How does a small protein grip a surface that mixes oily rings, charged side chains and exposed backbone? Covering the rings keeps them from water, but any polar group covered along the way needs a new partner. That is the problem posed by this site on the UPF0102 protein F4X46_07545, from Chloroflexota.

The target sequence: MRQTKEIGQRGERLARAYLRRQGYAILHSNWSCLDGELDIVARRAGSLVFVEVKTRRATNTEAALASINPKKRQRLLNAAYRYLHENGINPENPWRIDVIAIALAADGAATIAHVEDAFDW

Our starting design, a helical minibinder of 88 residues: PNYDPQEVFDLLEKRGNRAKAAYKAEDRGEILDTADEAIAIFDRFGFSLSAEQARDLHRRIAAGEGGAAKEFLRLLKNALSYLDYLMQ

This is the structural model for those sequences.
Amino acid sequence: MRQTKEIGQRGERLARAYLRRQGYAILHSNWSCLDGELDIVARRAGSLVFVEVKTRRATNTEAALASINPKKRQRLLNAAYRYLHENGINPENPWRIDVIAIALAADGAATIAHVEDAFDW
Amino acid sequence: PNYDPQEVFDLLEKRGNRAKAAYKAEDRGEILDTADEAIAIFDRFGFSLSAEQARDLHRRIAAGEGGAAKEFLRLLKNALSYLDYLMQ
């Protein structure tokens, strides 16, 4: 219960640090609206990137990556369009949805996998 | 909007399907032909930014730039997703 929230918060901090190291600018964290929420909104090379962070207690990211599902995709799309609208951003501007999977091992080690455009065709 | 989202969706979905098949087949010429058709649809219905992006991608695909064809698929996917959102 509280441990699950703390794991998720740590995963999001790690994901933001990772994105900054990769040259992303973080625009918002934990942005929410009535239709859903966005873990991270970032920008790189003129494109908006909406990042879903999935964190698991594990030694590798395989289980976190396997848990990506189509219903989550639709909720992320709806939240992304709400974000664009509320911030006055033309939806024709380049954007994508990425997933960052984080495995937190018992010894404190963290493994990160970044899947760009995770809900591709 | 000044257009019927369903009409534009139907037109672009045909191009999305063609582009996906061409990408799997590594058929650059078919991707370029599909991009020309998508540009015409974007221009017709006032998707000016998407049309400009598609023109840029057409040039980059023709030049053999790696990743450009996948960016074109993403452009079509994003347009279809937006039209679907408008129809909700």
């Amino acid at each position: 219960m509280r441990q699950t929230k703390e794991i998720g918060q740590r995963g999001e901090r790690l994901a933001r640090a990772y994105l900054r190291r990769q040259g992303y600018a973080i625009l918002h964290s934990n942005w929410s609206c009535l239709d859903g929420e966005l873990d991270i909104v970032a920008r790189r090379a003129g494109s908006l990137v909406f990042v879903e962070v999935k964190t698991r207690r594990a030694t590798n990211t395989e289980a976190a990556l396997a848990s990506i599902n189509p219903k989550k995709r639709q909720r992320l799309l709806n939240a992304a369009y709400r974000y664009l609208h509320e911030n006055g951003i033309n939806p024709e501007n380049p954007w994508r949805i990425d997933v960052i999977a984080i495995a937190l091992a018992a010894d404190g080690a963290a493994t990160i996998a970044h899947v760009e455009d995770a809900f591709d065709w | 909007p000044n257009y019927d989202p369903q009409e534009v969706f139907d037109l672009l979905e045909k191009r999305g399907n063609r582009a996906k098949a061409a990408y799997k087949a590594e058929d650059r010429g078919e991707i370029l032909d599909t991009a020309d058709e998508a540009i015409a649809i974007f221009d017709r219905f006032g998707f000016s930014l998407s049309a400009e992006q598609a023109r840029d991608l057409h040039r980059r695909i023709a030049a053999g730039e790696g990743g450009a064809a996948k960016e074109f698929l993403r452009l079509l996917k994003n347009a279809l997703s937006y039209l679907d959102y408008l129809m909700q």

Every structure here is computed, as is every verdict on whether binding rises, falls or holds; nothing is measured. All swaps are in the binder, and each is compared with the best version so far, the working design.

Problem. In which direction does Gln53→Leu, in the third helix, push predicted binding?

Solution. Upward. The glutamine hydrogen-bonds to the backbone of target Glu92, whereas leucine packs against target Pro94. A proline ring offers a nonpolar surface, and covering it is probably worth more than a hydrogen bond that water can replace. Leu53 enters the working design.

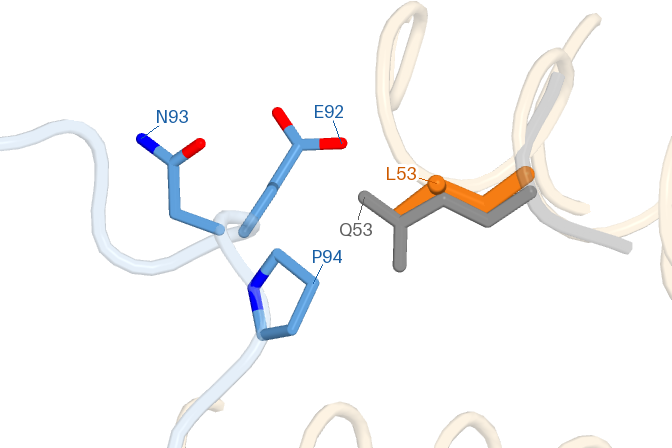
Gln53→Leu near target Glu92, Asn93 and Pro94, with the old side chain gray, the new one orange and the target's residues blue. Throughout, dashed lines are the polar contacts of just the one model drawn; a bond that most other predictions lack is treated as absent in the text.

Problem. Should we expect Ala79→Trp, in the fourth helix, to leave binding intact or change it?

Solution. Change it, and much for the worse, the model predicts. The alanine has no steady contact with the target, and with tryptophan the binder finds no convincing placement. Contacts cannot explain this, though so large a ring may disturb the binder's own packing. Ala79 stays.

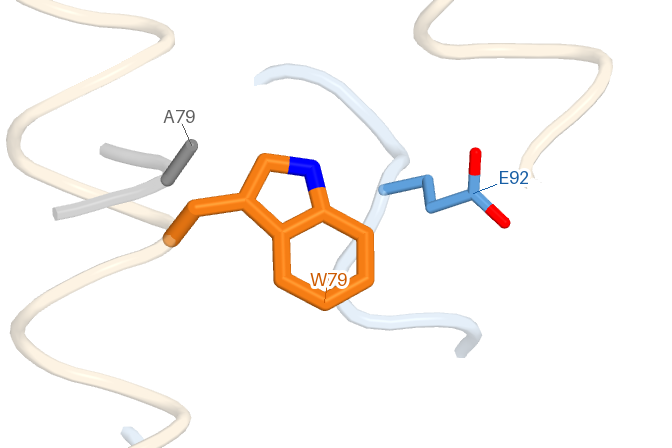
Ala79→Trp, shown with target Glu92.

Problem. After Ser81→Trp, also in the fourth helix, is the binder predicted to attach better than before?

Solution. Yes, it attaches better in the model. Serine rests against target Tyr81, while tryptophan reaches target Leu77, Trp95 and Phe119. Those side chains form a hydrophobic patch, which the broad indole ring presumably covers as serine cannot. Some contacts shift elsewhere too, with binder Lys20 gaining a salt bridge to target Asp120. We carry Trp81 forward.

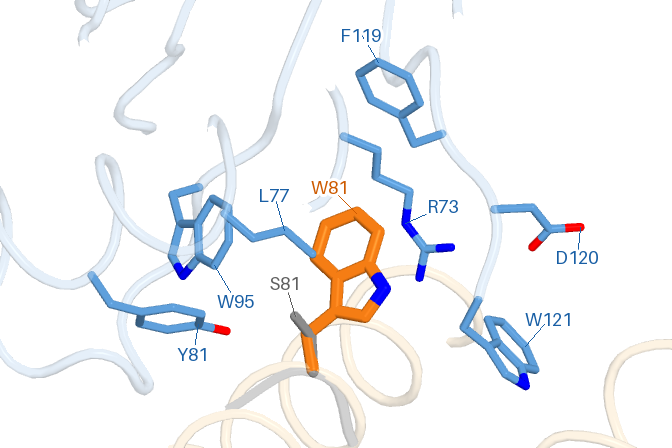
Ser81→Trp among target Leu77, Tyr81, Trp95, Phe119 and Trp121.

Problem. Does predicted binding survive Leu73→Ile, earlier in that helix, intact?

Solution. Yes, intact. Leucine only grazes target Trp121, and isoleucine packs against it. Binder Trp81 also gains contacts with target Ile97 and the backbone of Asp120, yet none of this yields a clear advantage. Extra contacts need not mean a better design, and we keep Leu73.

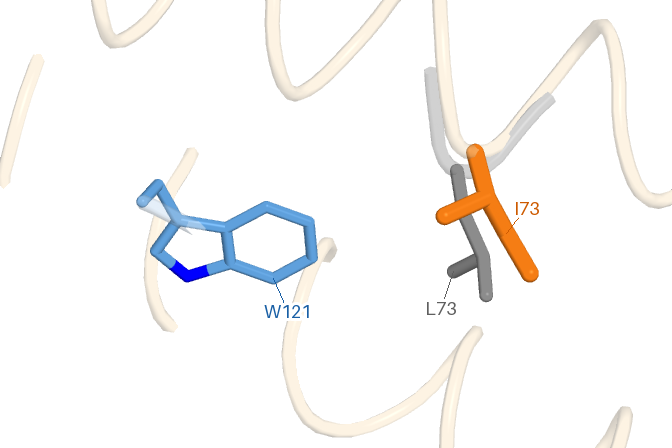
Leu73→Ile beside target Trp121.

Problem. Which way does Leu49→Ile, in the third helix, move predicted binding?

Solution. Nowhere; it stays put. Both residues pack on target Glu92 and make a backbone hydrogen bond to it. Leucine also touches target Asn93, while isoleucine touches Asn90 instead. Side chains of equal size seem to cover this loop about equally well, so Leu49 remains.

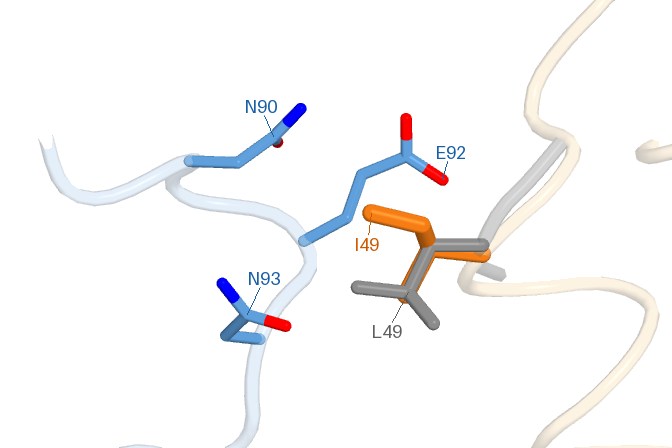
Leu49→Ile with target Asn90, Glu92 and Asn93.

Problem. Should we expect Leu80→Tyr, in the fourth helix, to preserve binding or alter it?

Solution. Preserve it, by the prediction. Either side chain lies against target Trp121. Binder Leu76 gains contact with that ring, while binder Lys20 and Lys77 lose theirs with target Asp120. Apparently an aromatic partner here offers nothing beyond what leucine supplies, and the working design is unchanged.

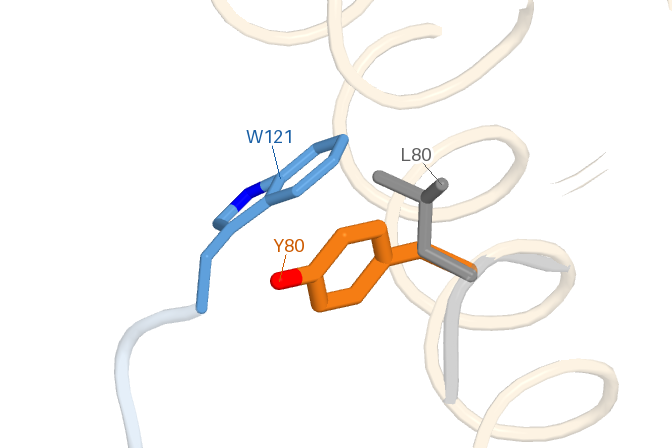
Leu80→Tyr beside target Trp121.

Problem. With Tyr85→Asp, near the end of the fourth helix, does the modelled binder attach any better?

Solution. No, it is predicted to attach far less well. Both residues touch target Tyr81, so the contacts alone say little. The likely cause is chemical: a broad aromatic face gives way to a small charged group that is costly to take out of water. We retain Tyr85.

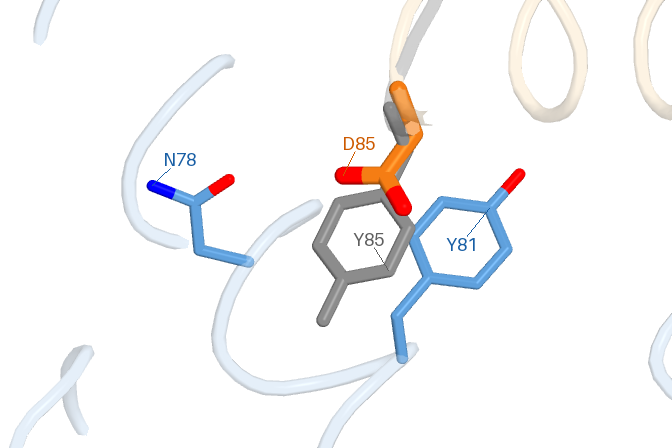
Tyr85→Asp near target Asn78 and Tyr81.

Problem. Does computed binding come through Asn78→Ala, in the middle of that helix, intact?

Solution. No, it weakens sharply. The asparagine hydrogen-bonds to the backbone of target Trp95, in a strand. Alanine has a backbone hydrogen bond to target Tyr81 but no side-chain amide to offer the strand. Small gains elsewhere do not compensate, which suggests that this polar link helps locate the helix. The binder keeps Asn78.

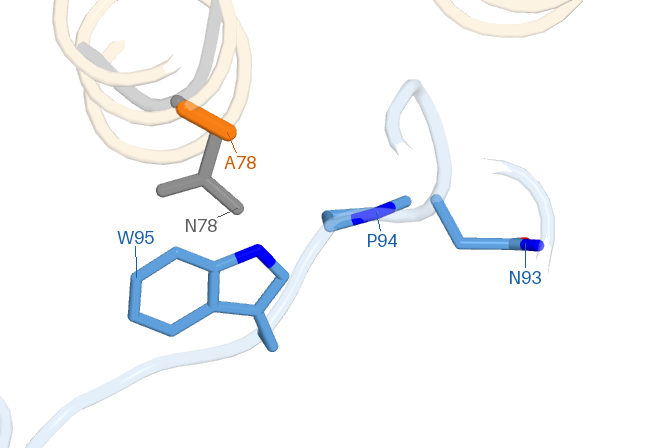
Asn78→Ala near target Asn93, Pro94 and Trp95.

Problem. In which direction does Arg74→Gly + Asp84→Glu, both in the fourth helix, push predicted binding?

Solution. Upward. Arg74 forms a salt bridge with target Asp117 but also crowds the like charge of target Arg96; glycine gives up both. Asp84 has no steady partner, whereas the longer glutamate reaches target Arg73 to form a salt bridge. Relieved repulsion, the new ion pair or both could be responsible, and we cannot divide the credit. Both swaps join the working design.

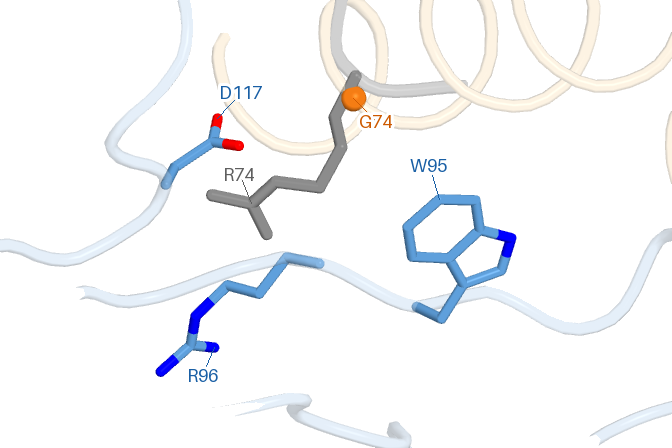
Arg74→Gly near target Trp95, Arg96 and Asp117.

Problem. Should we expect Leu49→Ala to leave binding as it is, or change it?

Solution. Change it, with a large predicted loss. Alanine keeps the backbone hydrogen bond and packing with target Glu92, but loses target Asn90 and Asn93. Some packing by the fourth helix disappears too. Since isoleucine is tolerated, this position seems to need nonpolar bulk more than one exact shape. Leu49 stays.

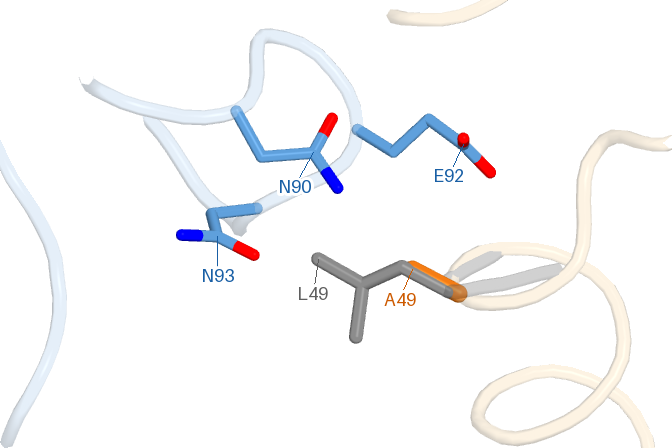
Leu49→Ala with target Asn90, Glu92 and Asn93.

Problem. Can we say that Lys77→Leu, in the fourth helix, makes the modelled binder attach better?

Solution. No, its predicted attachment is weaker. Lysine does double duty, packing on target Trp121 and pairing its charge with target Asp117. Leucine touches target Trp121 and Asp120 but cannot form the salt bridge, probably a poor trade beside acidic residues. We keep Lys77.

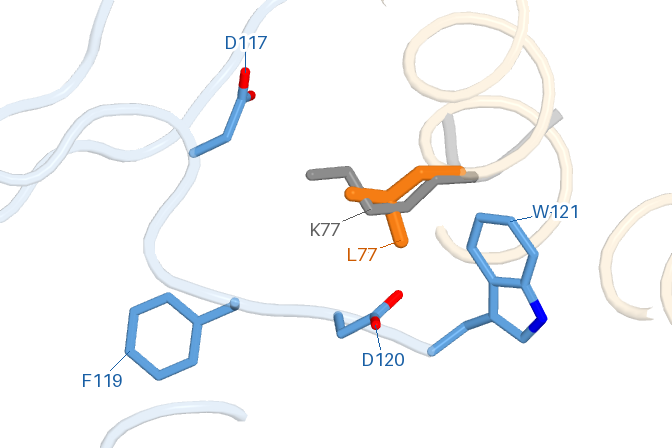
Lys77→Leu with target Asp117, Phe119, Asp120 and Trp121.

Problem. Does predicted binding survive Tyr82→Trp + Tyr85→Gln, a turn apart on that helix?

Solution. No, it weakens greatly, and the model cannot place the binder reliably. In the working design, Tyr82 packs on target Tyr81 and Pro91 and makes a backbone hydrogen bond to Tyr81, while Tyr85 covers target Leu77, Asn78 and Tyr81. Crowding by tryptophan or lost coverage with glutamine could each be to blame. Neither swap is adopted.

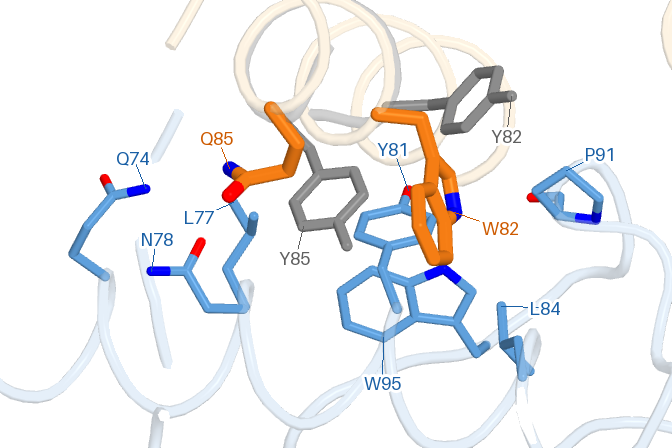
Tyr82→Trp + Tyr85→Gln laid onto the working design's pose, near target Leu77, Asn78, Tyr81, Pro91 and Trp95.

Problem. Where does Trp81→Ser, a return to the starting residue, send predicted binding?

Solution. Downward. Tryptophan here spans target Arg73, Leu77, Trp95, Phe119 and Trp121. Serine still touches target Leu77 and Trp95, along with Tyr81, but cannot reach the rest. Testing the swap in both directions supports the idea that the large ring earns its place, and Trp81 stays.

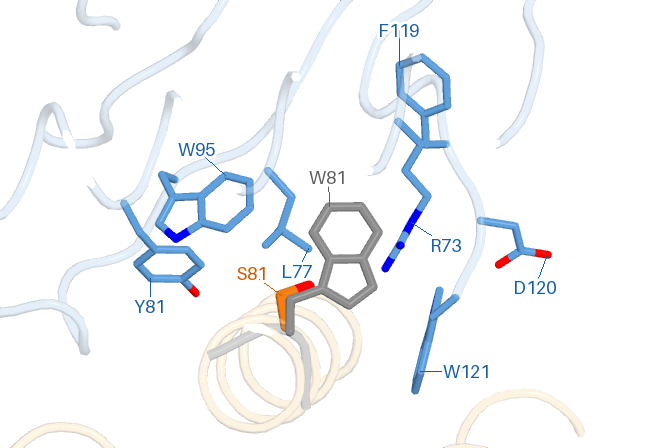
Trp81→Ser among target Arg73, Leu77, Tyr81, Trp95, Phe119 and Trp121.

Problem. Should we expect binding to hold steady under Glu84→Tyr, or to change?

Solution. To change, for the worse, according to the model. The salt bridge to target Arg73 disappears, and tyrosine merely brushes target Gln74. Binder Trp81 also loses touch with that arginine. Charge appears to serve better than aromatic bulk here, so we keep Glu84.

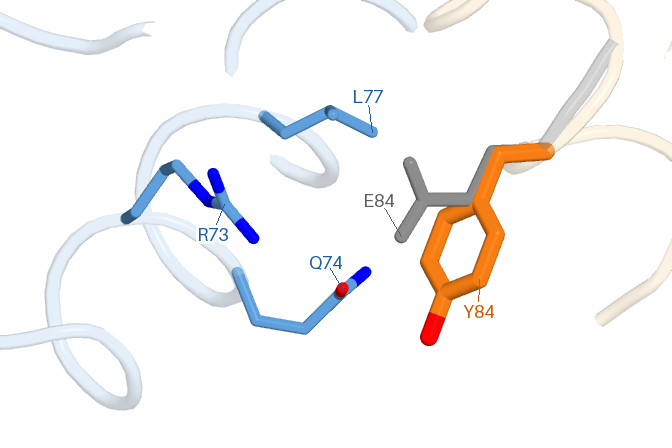
Glu84→Tyr near target Arg73, Gln74 and Leu77.

Problem. And after Glu84→Pro, is the binder predicted to attach better than before?

Solution. No, far less well in the model. Again the salt bridge to target Arg73 goes, and proline makes no lasting contact. Proline also lacks the backbone amide hydrogen that a helix uses, so distortion next to binder Tyr85 may explain why it costs more than tyrosine. Glu84 remains.

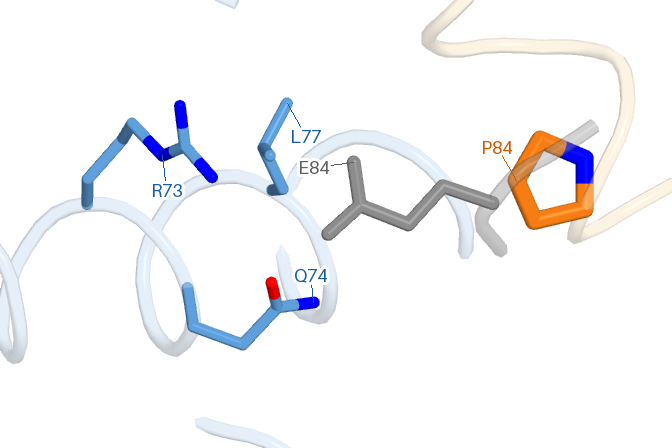
Glu84→Pro near target Arg73, Gln74 and Leu77.

Problem. Does computed binding withstand Lys20→Thr + Tyr85→Met, in the first and fourth helices?

Solution. No, it drops steeply. Lys20 packs on target Trp121 and hydrogen-bonds to its backbone, while the shorter threonine hardly reaches it. Methionine keeps contact with target Tyr81 but loses target Leu77 and Asn78. Both sites lose coverage, so neither can be singled out, and both swaps are dropped.

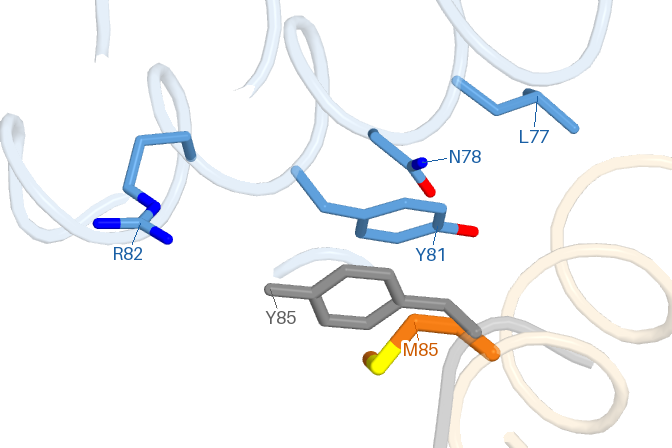
Tyr85→Met near target Leu77, Asn78, Tyr81 and Arg82.

Problem. In which direction does Lys77→Trp push predicted binding?

Solution. Downward, a long way. Like leucine, tryptophan packs on target Asp120 and Trp121 and forfeits the salt bridge to Asp117. In addition, binder Lys20 and Leu76 no longer pack on target Trp121, and binder Glu84 loses target Arg73. The ring's bulk may unsettle the interface on top of the lost charge. Lys77 stays.

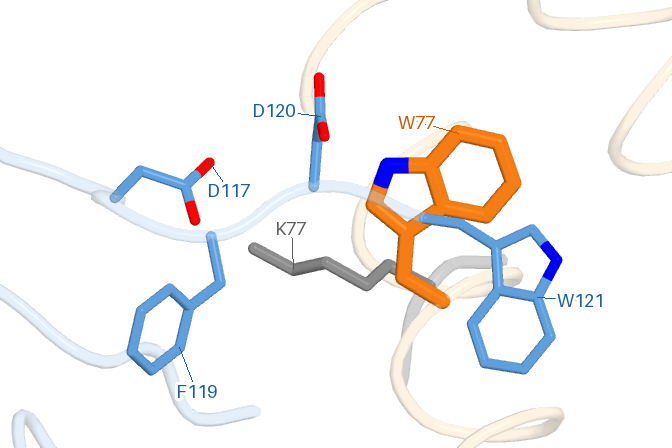
Lys77→Trp with target Asp117, Phe119, Asp120 and Trp121.

Problem. Should we expect Lys77→Leu + Tyr85→Ser to leave binding intact or change it?

Solution. Change it, greatly for the worse in the prediction, with no dependable binding arrangement found. The swaps remove the lysine that pairs with target Asp117 and the ring that covers target Leu77, Asn78 and Tyr81. The leucine swap alone costs less, so losing Tyr85 probably deepens the damage. We adopt neither.

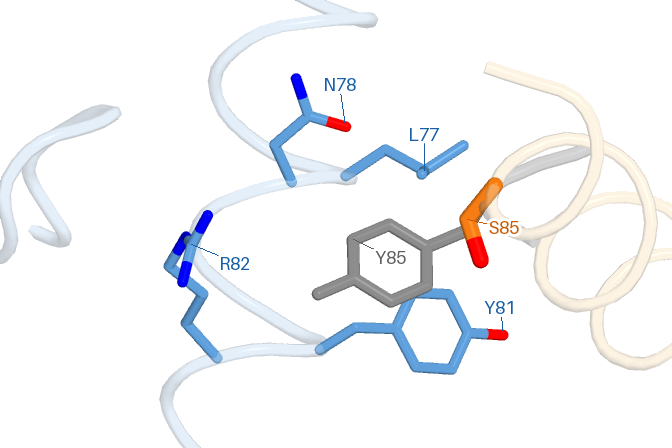
Tyr85→Ser, with the variant laid onto the working design's pose, near target Leu77, Asn78, Tyr81 and Arg82.

The best design overall carries Gln53→Leu + Arg74→Gly + Ser81→Trp + Asp84→Glu. It is predicted to bind far better than the start, and its interface is modelled with confidence.

Its sequence: PNYDPQEVFDLLEKRGNRAKAAYKAEDRGEILDTADEAIAIFDRFGFSLSAELARDLHRRIAAGEGGAAKEFLGLLKNALWYLEYLMQ

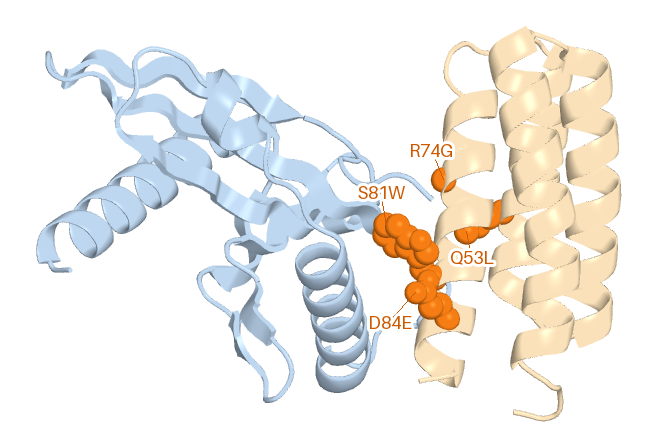
The whole final complex, with the target pale blue, the binder pale orange and the side chains that differ from the start as orange spheres.

So what does this target want? The predictions favor a fourth helix with tryptophan at binder position 81, covering target Leu77, Trp95 and Phe119, and tyrosine at 85, against target Tyr81. Binder Tyr82 packs alongside, though it is never varied alone. Among the polar residues they favor binder Asn78 for the backbone of target Trp95, Lys77 for target Asp117 and Glu84 for target Arg73. In the third helix they favor leucine or isoleucine at 49, against the loop around target Glu92, and leucine at 53, on target Pro94. Around target Trp121, binder positions 73 and 80 accept the similar hydrophobic residues tried.

The predictions argue against shrinking binder positions 49, 78, 81 or 85, trading the charges at 77 and 84 for nonpolar bulk, and putting tryptophan at 79 or proline at 84. A positive charge at 74, close to target Arg96, may also be worth avoiding, although its removal is tested only together with Glu84.